Mutants of a nanobody modeled against methyltransferase type 11

The target is methyltransferase type 11, possibly a single domain of it.

Target sequence: MVEIFKTDISTEKEAKKVKRKLENLFPDYKINFDLEDCDNILRLENNYIDISLVISVLTEHKIEWLGD

Starting nanobody, numbered sequentially along the chain: QVQLVESGGGLVQTGGSLRLSCAASGRTSSISGMGWFRQAPGKEREFVSSILVSNGNTFYANSVKGRFTISRDNAKNTVYLQMNSLKAEDTAVYYCAAWELERGPRRVILIETYWGQGTQVTVSS

Modelled complex:
Amino acid sequence: MVEIFKTDISTEKEAKKVKRKLENLFPDYKINFDLEDCDNILRLENNYIDISLVISVLTEHKIEWLGD
Amino acid sequence: QVQLVESGGGLVQTGGSLRLSCAASGRTSSISGMGWFRQAPGKEREFVSSILVSNGNTFYANSVKGRFTISRDNAKNTVYLQMNSLKAEDTAVYYCAAWELERGPRRVILIETYWGQGTQVTVSS
Repeated sequence: MVEIFKTDISTEKEAKKVKRKLENLFPDYKINFDLEDCDNILRLENNYIDISLVISVLTEHKIEWLGD
Repeated sequence: QVQLVESGGGLVQTGGSLRLSCAASGRTSSISGMGWFRQAPGKEREFVSSILVSNGNTFYANSVKGRFTISRDNAKNTVYLQMNSLKAEDTAVYYCAAWELERGPRRVILIETYWGQGTQVTVSS
């Protein structure tokens, strides 16, 4: 499954730091940022993704899950 | 407004235990989750553990799994972090956090995060 988050993470430096933190916490997730998007998109891919848990580890940032 | 007050920090030897508490007060009815972060000198603040209000689900950073346990007293809006088998690497200021989510059918938004002032944990050999 793929989950999309709108974030306030707007620089490559910050995105790399957050990506590393997420990889350490969720080693099976595929994690990518799209900073060319005006919403600074965080994309997570795994068989299962717990949305509330992802948000709980990113509470230092502004983050919005964009579900369907 | 939500206010968070941490307590229980201190000096402890390697292998020892500490129990941290964080009491939330004010407009607490909208809190969706609470958790702990820590910051060692010269390092970025890092996630330690969280607990969700709605279902009690917990999560831990890999570095603390099996040694730390988060719990919550629902009646008092208080969370605890039981820290066992402490290591020098656990030395940090520990911050309590509480956050509000806006839940809709198509999105979940982190509206607000509240932080405590922090409590120092020092692990010495």

All structures and effects on binding described here are computed, and none has been tested by experiment.

1. V108W, in CDR3, is predicted to strengthen binding greatly. Val108 lies against target Ile55 and Trp65 and forms a backbone hydrogen bond with Trp65. Tryptophan keeps these interactions and also reaches target Ile51, so its broad ring probably covers this hydrophobic patch more fully. Binder Arg103 loses its hydrogen bond to target Ser52, and binder Leu110 leaves target Ile55. The mutant becomes the best design so far.

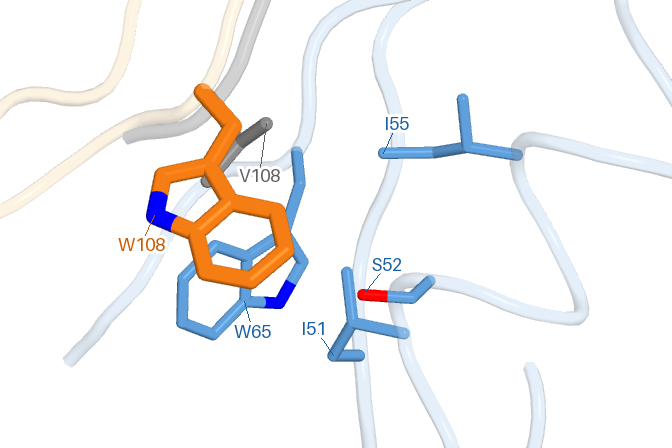
V108W with target Ile51, Ser52, Ile55 and Trp65, showing the old side chain in gray, the new one in orange and target residues in blue. Only one of the repeated predictions is pictured each time, with dashes for its possible hydrogen bonds; a bond that most other predictions lack is treated as absent in the text.

2. I109T, also in CDR3, is predicted to leave binding about the same. Ile109 rests against Glu64 on a target strand, and threonine replaces that contact with a hydrogen bond, while binder Arg107 gains contact with target Leu66. The new bond may only repay the cost of taking water away from the polar groups. The edit is not kept.

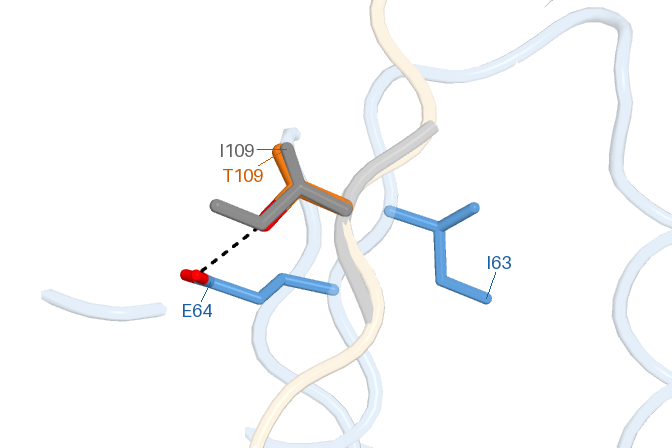
I109T with target Ile63 and Glu64.

3. Together, the CDR3 edits W99F and W108N are predicted to impair binding severely. Trp99 ordinarily lies against Ser56 and Thr59 on a target helix, and Trp108 covers target Ile51, Ile55 and Trp65. The mutant cannot be placed reliably on the target, so its contacts are unknown. A small polar amide seems ill suited to the hydrophobic patch, although this mutant alone cannot separate the edits. Both are discarded.

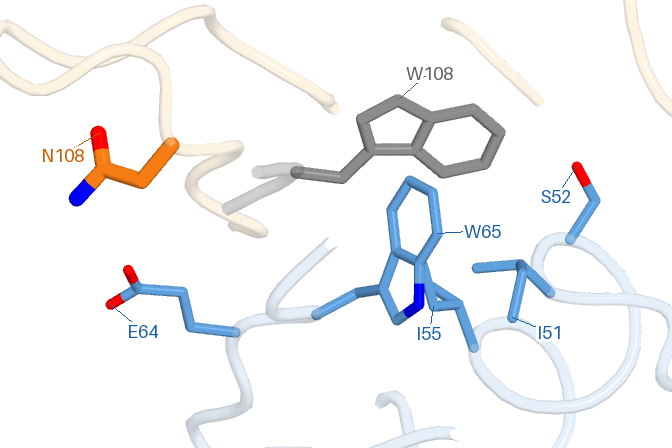
W108N, laid onto the earlier design's pose, with target Ile51, Ser52, Ile55, Glu64 and Trp65.

4. W99F with W108V is predicted to weaken binding. Phe99 still meets target Ser56 and Thr59, and Val108 touches the same target residues as tryptophan, presumably over a smaller area. Binder Leu101 loses target Ile55, while binder Leu110 regains it and Arg103 recovers its bond to target Ser52. Neither edit is kept. The predicted loss is milder than in mutant 3, which differs only at position 108, suggesting that valine suits this site better than asparagine.

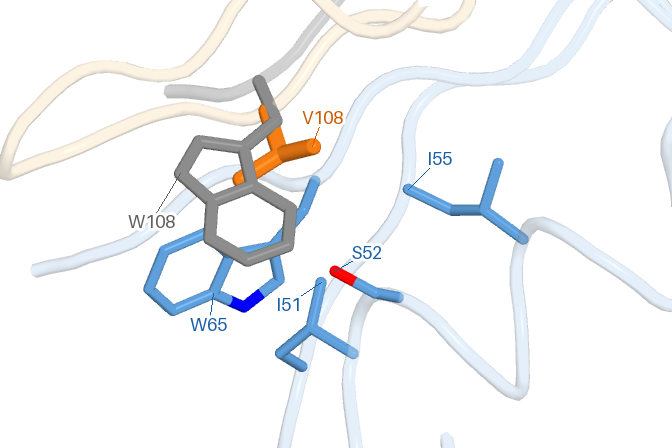
W108V with target Ile51, Ser52, Ile55 and Trp65.

5. S50Q, in CDR2, is predicted to impair binding sharply. Binder Ser50 forms a hydrogen bond with Ser56 on the target helix, and the glutamine mutant yields no dependable model of the complex. Glutamine can also form hydrogen bonds, but it may be too long for a gap that a serine hydroxyl already spans. Ser50 stays.

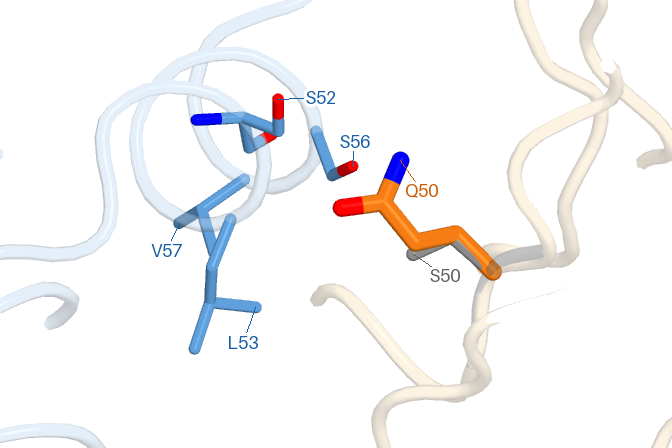
S50Q, laid onto the earlier design's pose, with target Ser52, Leu53, Ser56 and Val57.

6. The CDR3 pair L101I and R106I is predicted to weaken binding greatly. In the best design so far, Leu101 touches target Ile55 and the backbone of Arg106 bonds to that of target Gly67. The mutant's position on the target is uncertain. Both edits introduce branching next to the backbone, which could disturb the loop's shape, but neither can be singled out and both are dropped.

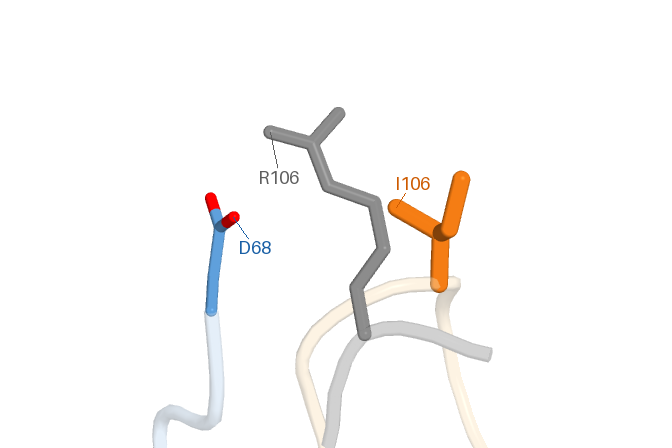
R106I with target Asp68.

7. Combining W108V and I109T is predicted to impair binding. Val108 keeps target Ile55 and Trp65 but no longer reaches Ile51, and binder Leu101 loses target Ile55. Thr109 touches target Glu64 and forms a hydrogen bond with it. Because I109T alone is about neutral, the loss of the tryptophan is the likelier cause. The mutant is set aside.

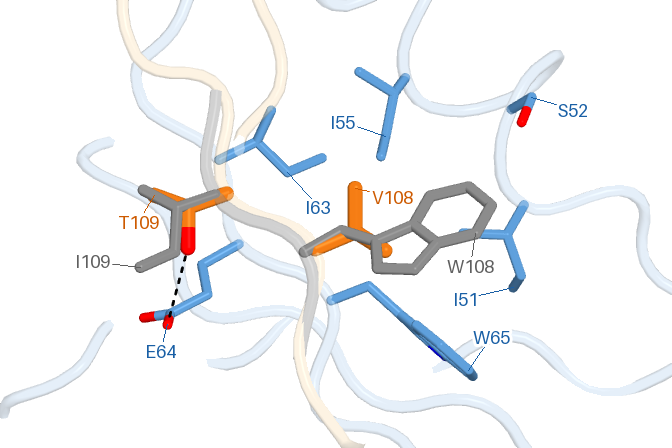
W108V and I109T with target Ile51, Ser52, Ile55, Ile63, Glu64 and Trp65.

8. Predicted binding is essentially unchanged by R106H. Histidine preserves the backbone hydrogen bond to target Gly67 and adds contact with Asp68, the target's last residue. An interaction made through the backbone need not depend on arginine's length or charge, which may explain the tolerance. Arg106 is retained.

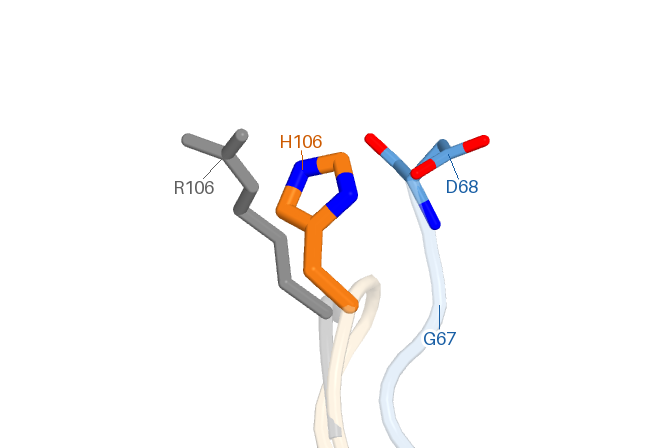
R106H with target Gly67 and Asp68.

9. L101P is predicted to impair binding severely. The edit removes a leucine that touches target Ile55, and no reliable arrangement of the complex emerges. Proline restricts the backbone and lacks an amide hydrogen, so it may distort CDR3 as well as shorten the side chain. With mutant 6, this hints that position 101 is sensitive to shape. Leucine stays.

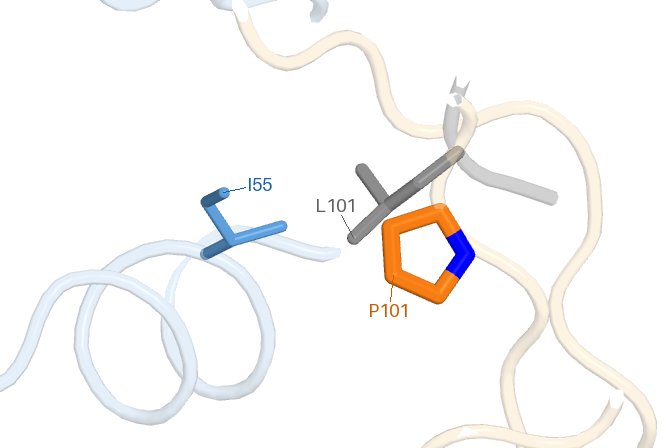
L101P with target Ile55.

10. W99F with W108S is predicted to weaken binding greatly. Phe99 again holds target Ser56 and Thr59. Ser108 keeps its backbone bond and contact with target Trp65 but loses Ile51 and Ile55, while binder Leu110 trades side-chain contact with target Ile63 for Ile55. Mutants 3, 4 and 10 differ only at position 108, and both polar residues fare worse than valine, which points to a need for hydrophobic surface there. Neither edit is kept.

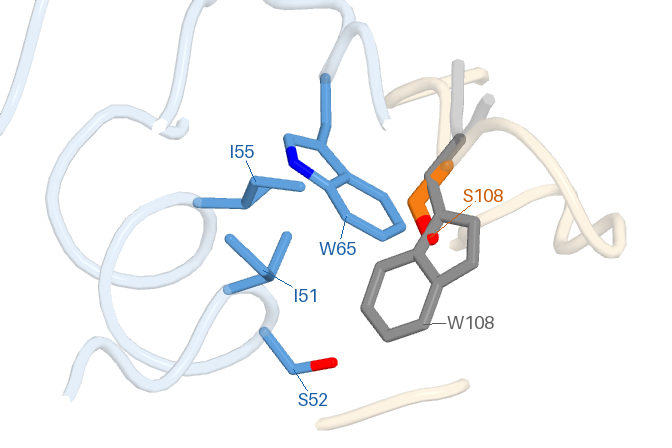
W108S with target Ile51, Ser52, Ile55 and Trp65.

11. F59L in CDR2 and L110I in CDR3 are together predicted to improve binding. In the best design so far, Phe59 touches target Asp50 and Leu53, whereas Leu59 meets the wholly hydrophobic group of Leu25, Phe26 and Leu53. Leu110 contacts target Thr59 and Ile63, with a backbone bond to the latter, whereas Ile110 lies against Glu64. CDR3 appears to slide along the target strand by one residue: binder Ile111 now bonds to target Ile63, binder Ile109 bonds to Trp65, and binder Trp108 reaches Phe5. The backbone bond from binder Arg106 to target Gly67 and the salt bridge from binder Arg107 to target Glu64 are lost, and binder Glu44 comes near the similarly charged target Glu14. Better hydrophobic packing may outweigh these costs, but the credit cannot be divided between the edits. Both are carried forward in the new best design so far.

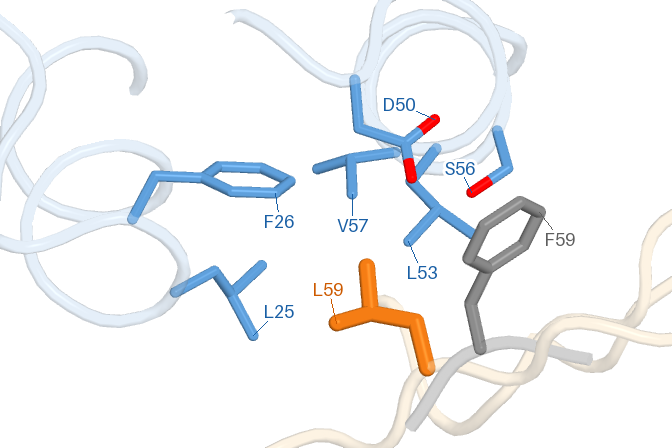
F59L with target Leu25, Phe26, Asp50, Leu53, Ser56 and Val57.

12. L52M, in CDR2, has little predicted effect on binding. Leucine and methionine both lie against Ser52 and Leu53 on the target helix. Methionine is flexible, nonpolar and similar in volume, so it probably fills the same space. The edit is not adopted.

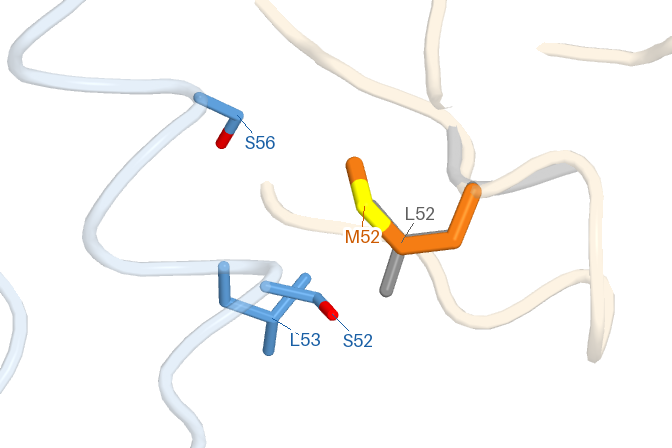
L52M with target Ser52, Leu53 and Ser56.

13. The CDR3 edits I109V and T113L are predicted to impair binding greatly. Position 109 gives up its backbone bond and contact with target Trp65 and returns to Glu64. Binder Arg106 and Arg107 recover their former bonds, suggesting that the loop slips back to its earlier alignment. Leu113 still touches target Thr59 but lacks the hydrogen bond that threonine makes to its backbone, and binder Phe37 loses target Glu60. Either edit could be responsible, and both are discarded.

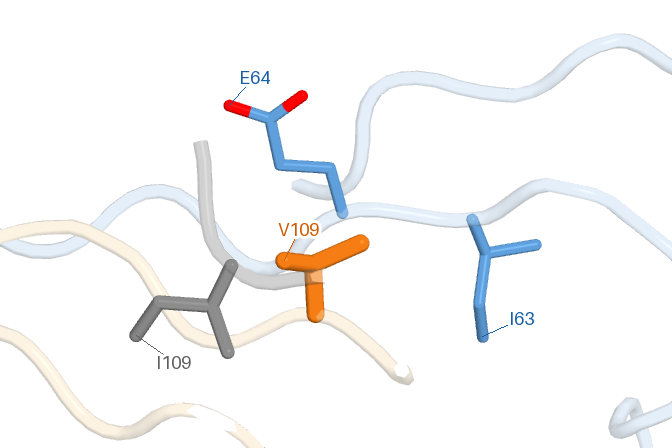
I109V with target Ile63 and Glu64, the old binder laid onto the new pose.

14. A large weakening of binding is predicted for L52F. Phenylalanine keeps contact with target Ser52 but loses Leu53. Binder Phe47 shifts from target Val57 to Ser56, and binder Asn57 gains a hydrogen bond to target Asp50. Since methionine is tolerated here, the likely difficulty is a rigid, bulky ring that fits poorly against the helix. Leu52 remains.

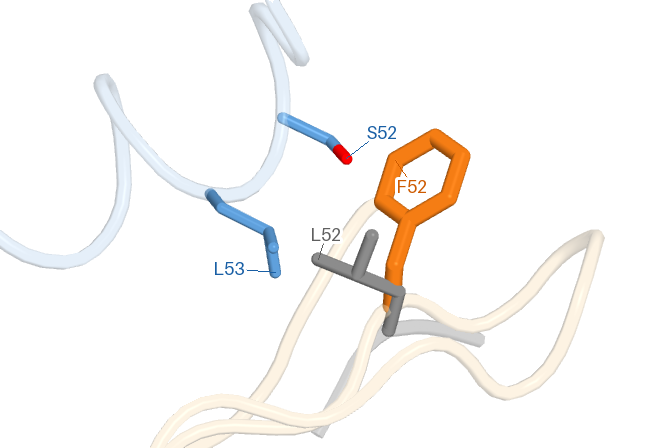
L52F with target Ser52 and Leu53.

15. L59P is predicted to weaken binding severely. Leu59 covers target Leu25, Phe26 and Leu53, and with proline the binder has no well-defined placement. Proline probably cannot reach across this patch as leucine or phenylalanine can, and it may also disrupt the binder's own strand. The edit is dropped.

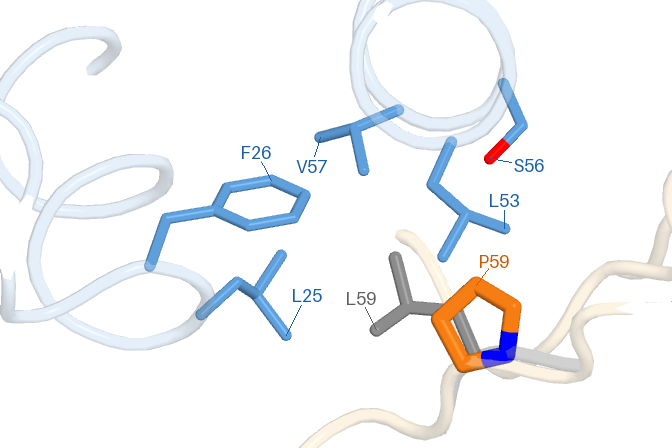
L59P, laid onto the earlier design's pose, with target Leu25, Phe26, Leu53, Ser56 and Val57.

16. I110P is predicted to leave binding largely unaffected. Proline touches target Glu64 as isoleucine does, while binder Trp108 gains target Ile4 and binder Asn57 bonds to target Asp50. In this alignment the backbone bonds to the target come from the flanking positions 109 and 111, which may be why proline is tolerated between them. The edit is not kept.

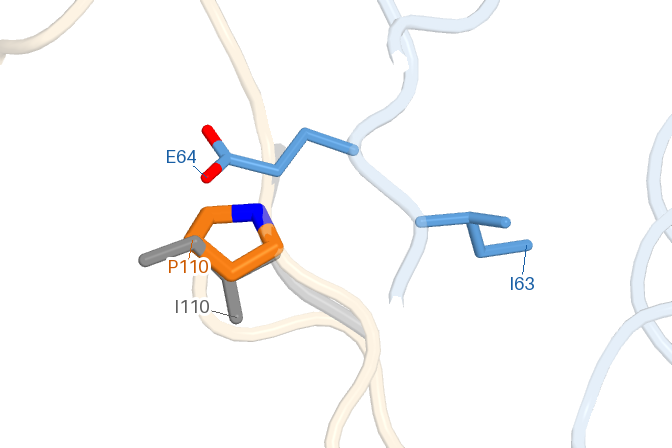
I110P with target Ile63 and Glu64.

The best design overall is mutant 11, which carries V108W, F59L and L110I. It is predicted to bind much more strongly than the starting nanobody, and its interface is modeled with confidence.

Final sequence: QVQLVESGGGLVQTGGSLRLSCAASGRTSSISGMGWFRQAPGKEREFVSSILVSNGNTLYANSVKGRFTISRDNAKNTVYLQMNSLKAEDTAVYYCAAWELERGPRRWIIIETYWGQGTQVTVSS

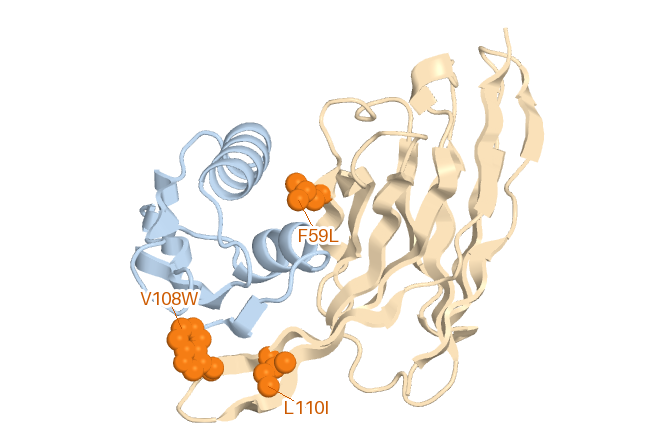
The final complex, with the target in pale blue, the binder in pale orange and the side chains that differ from the start as orange spheres.

The predictions favor a binder whose CDR3 pairs with the target strand from Ile63 to Trp65, here through the backbones of hydrophobic Ile111 and Ile109. Binder position 108 is best filled by a large aromatic residue, with tryptophan finally lying against target Phe5, Lys6, Glu64, Trp65 and Leu66. In the earlier alignment, valine there does less well, and serine and asparagine do much worse.

Against the target helices, the models favor a small hydrogen-bonding serine at binder position 50 facing Ser56, leucine or methionine at 52 facing Ser52 and Leu53, and leucine at 59 covering Leu25, Phe26 and Leu53. The final interface also retains binder Phe47 on target Leu25 and Val57, and binder Trp99 and Thr113 on target Thr59. Salt bridges join binder Glu44 to target Lys17 and binder Arg45 to target Glu60. None of these supporting residues is tested by a single edit.

Histidine at binder position 106, threonine at 109 and proline at 110 are tolerated in the designs where they are tried, without predicted gain. The changes to avoid are glutamine at 50, phenylalanine at 52, proline at 59 or 101, small polar residues at 108, and the pairs L101I with R106I and I109V with T113L.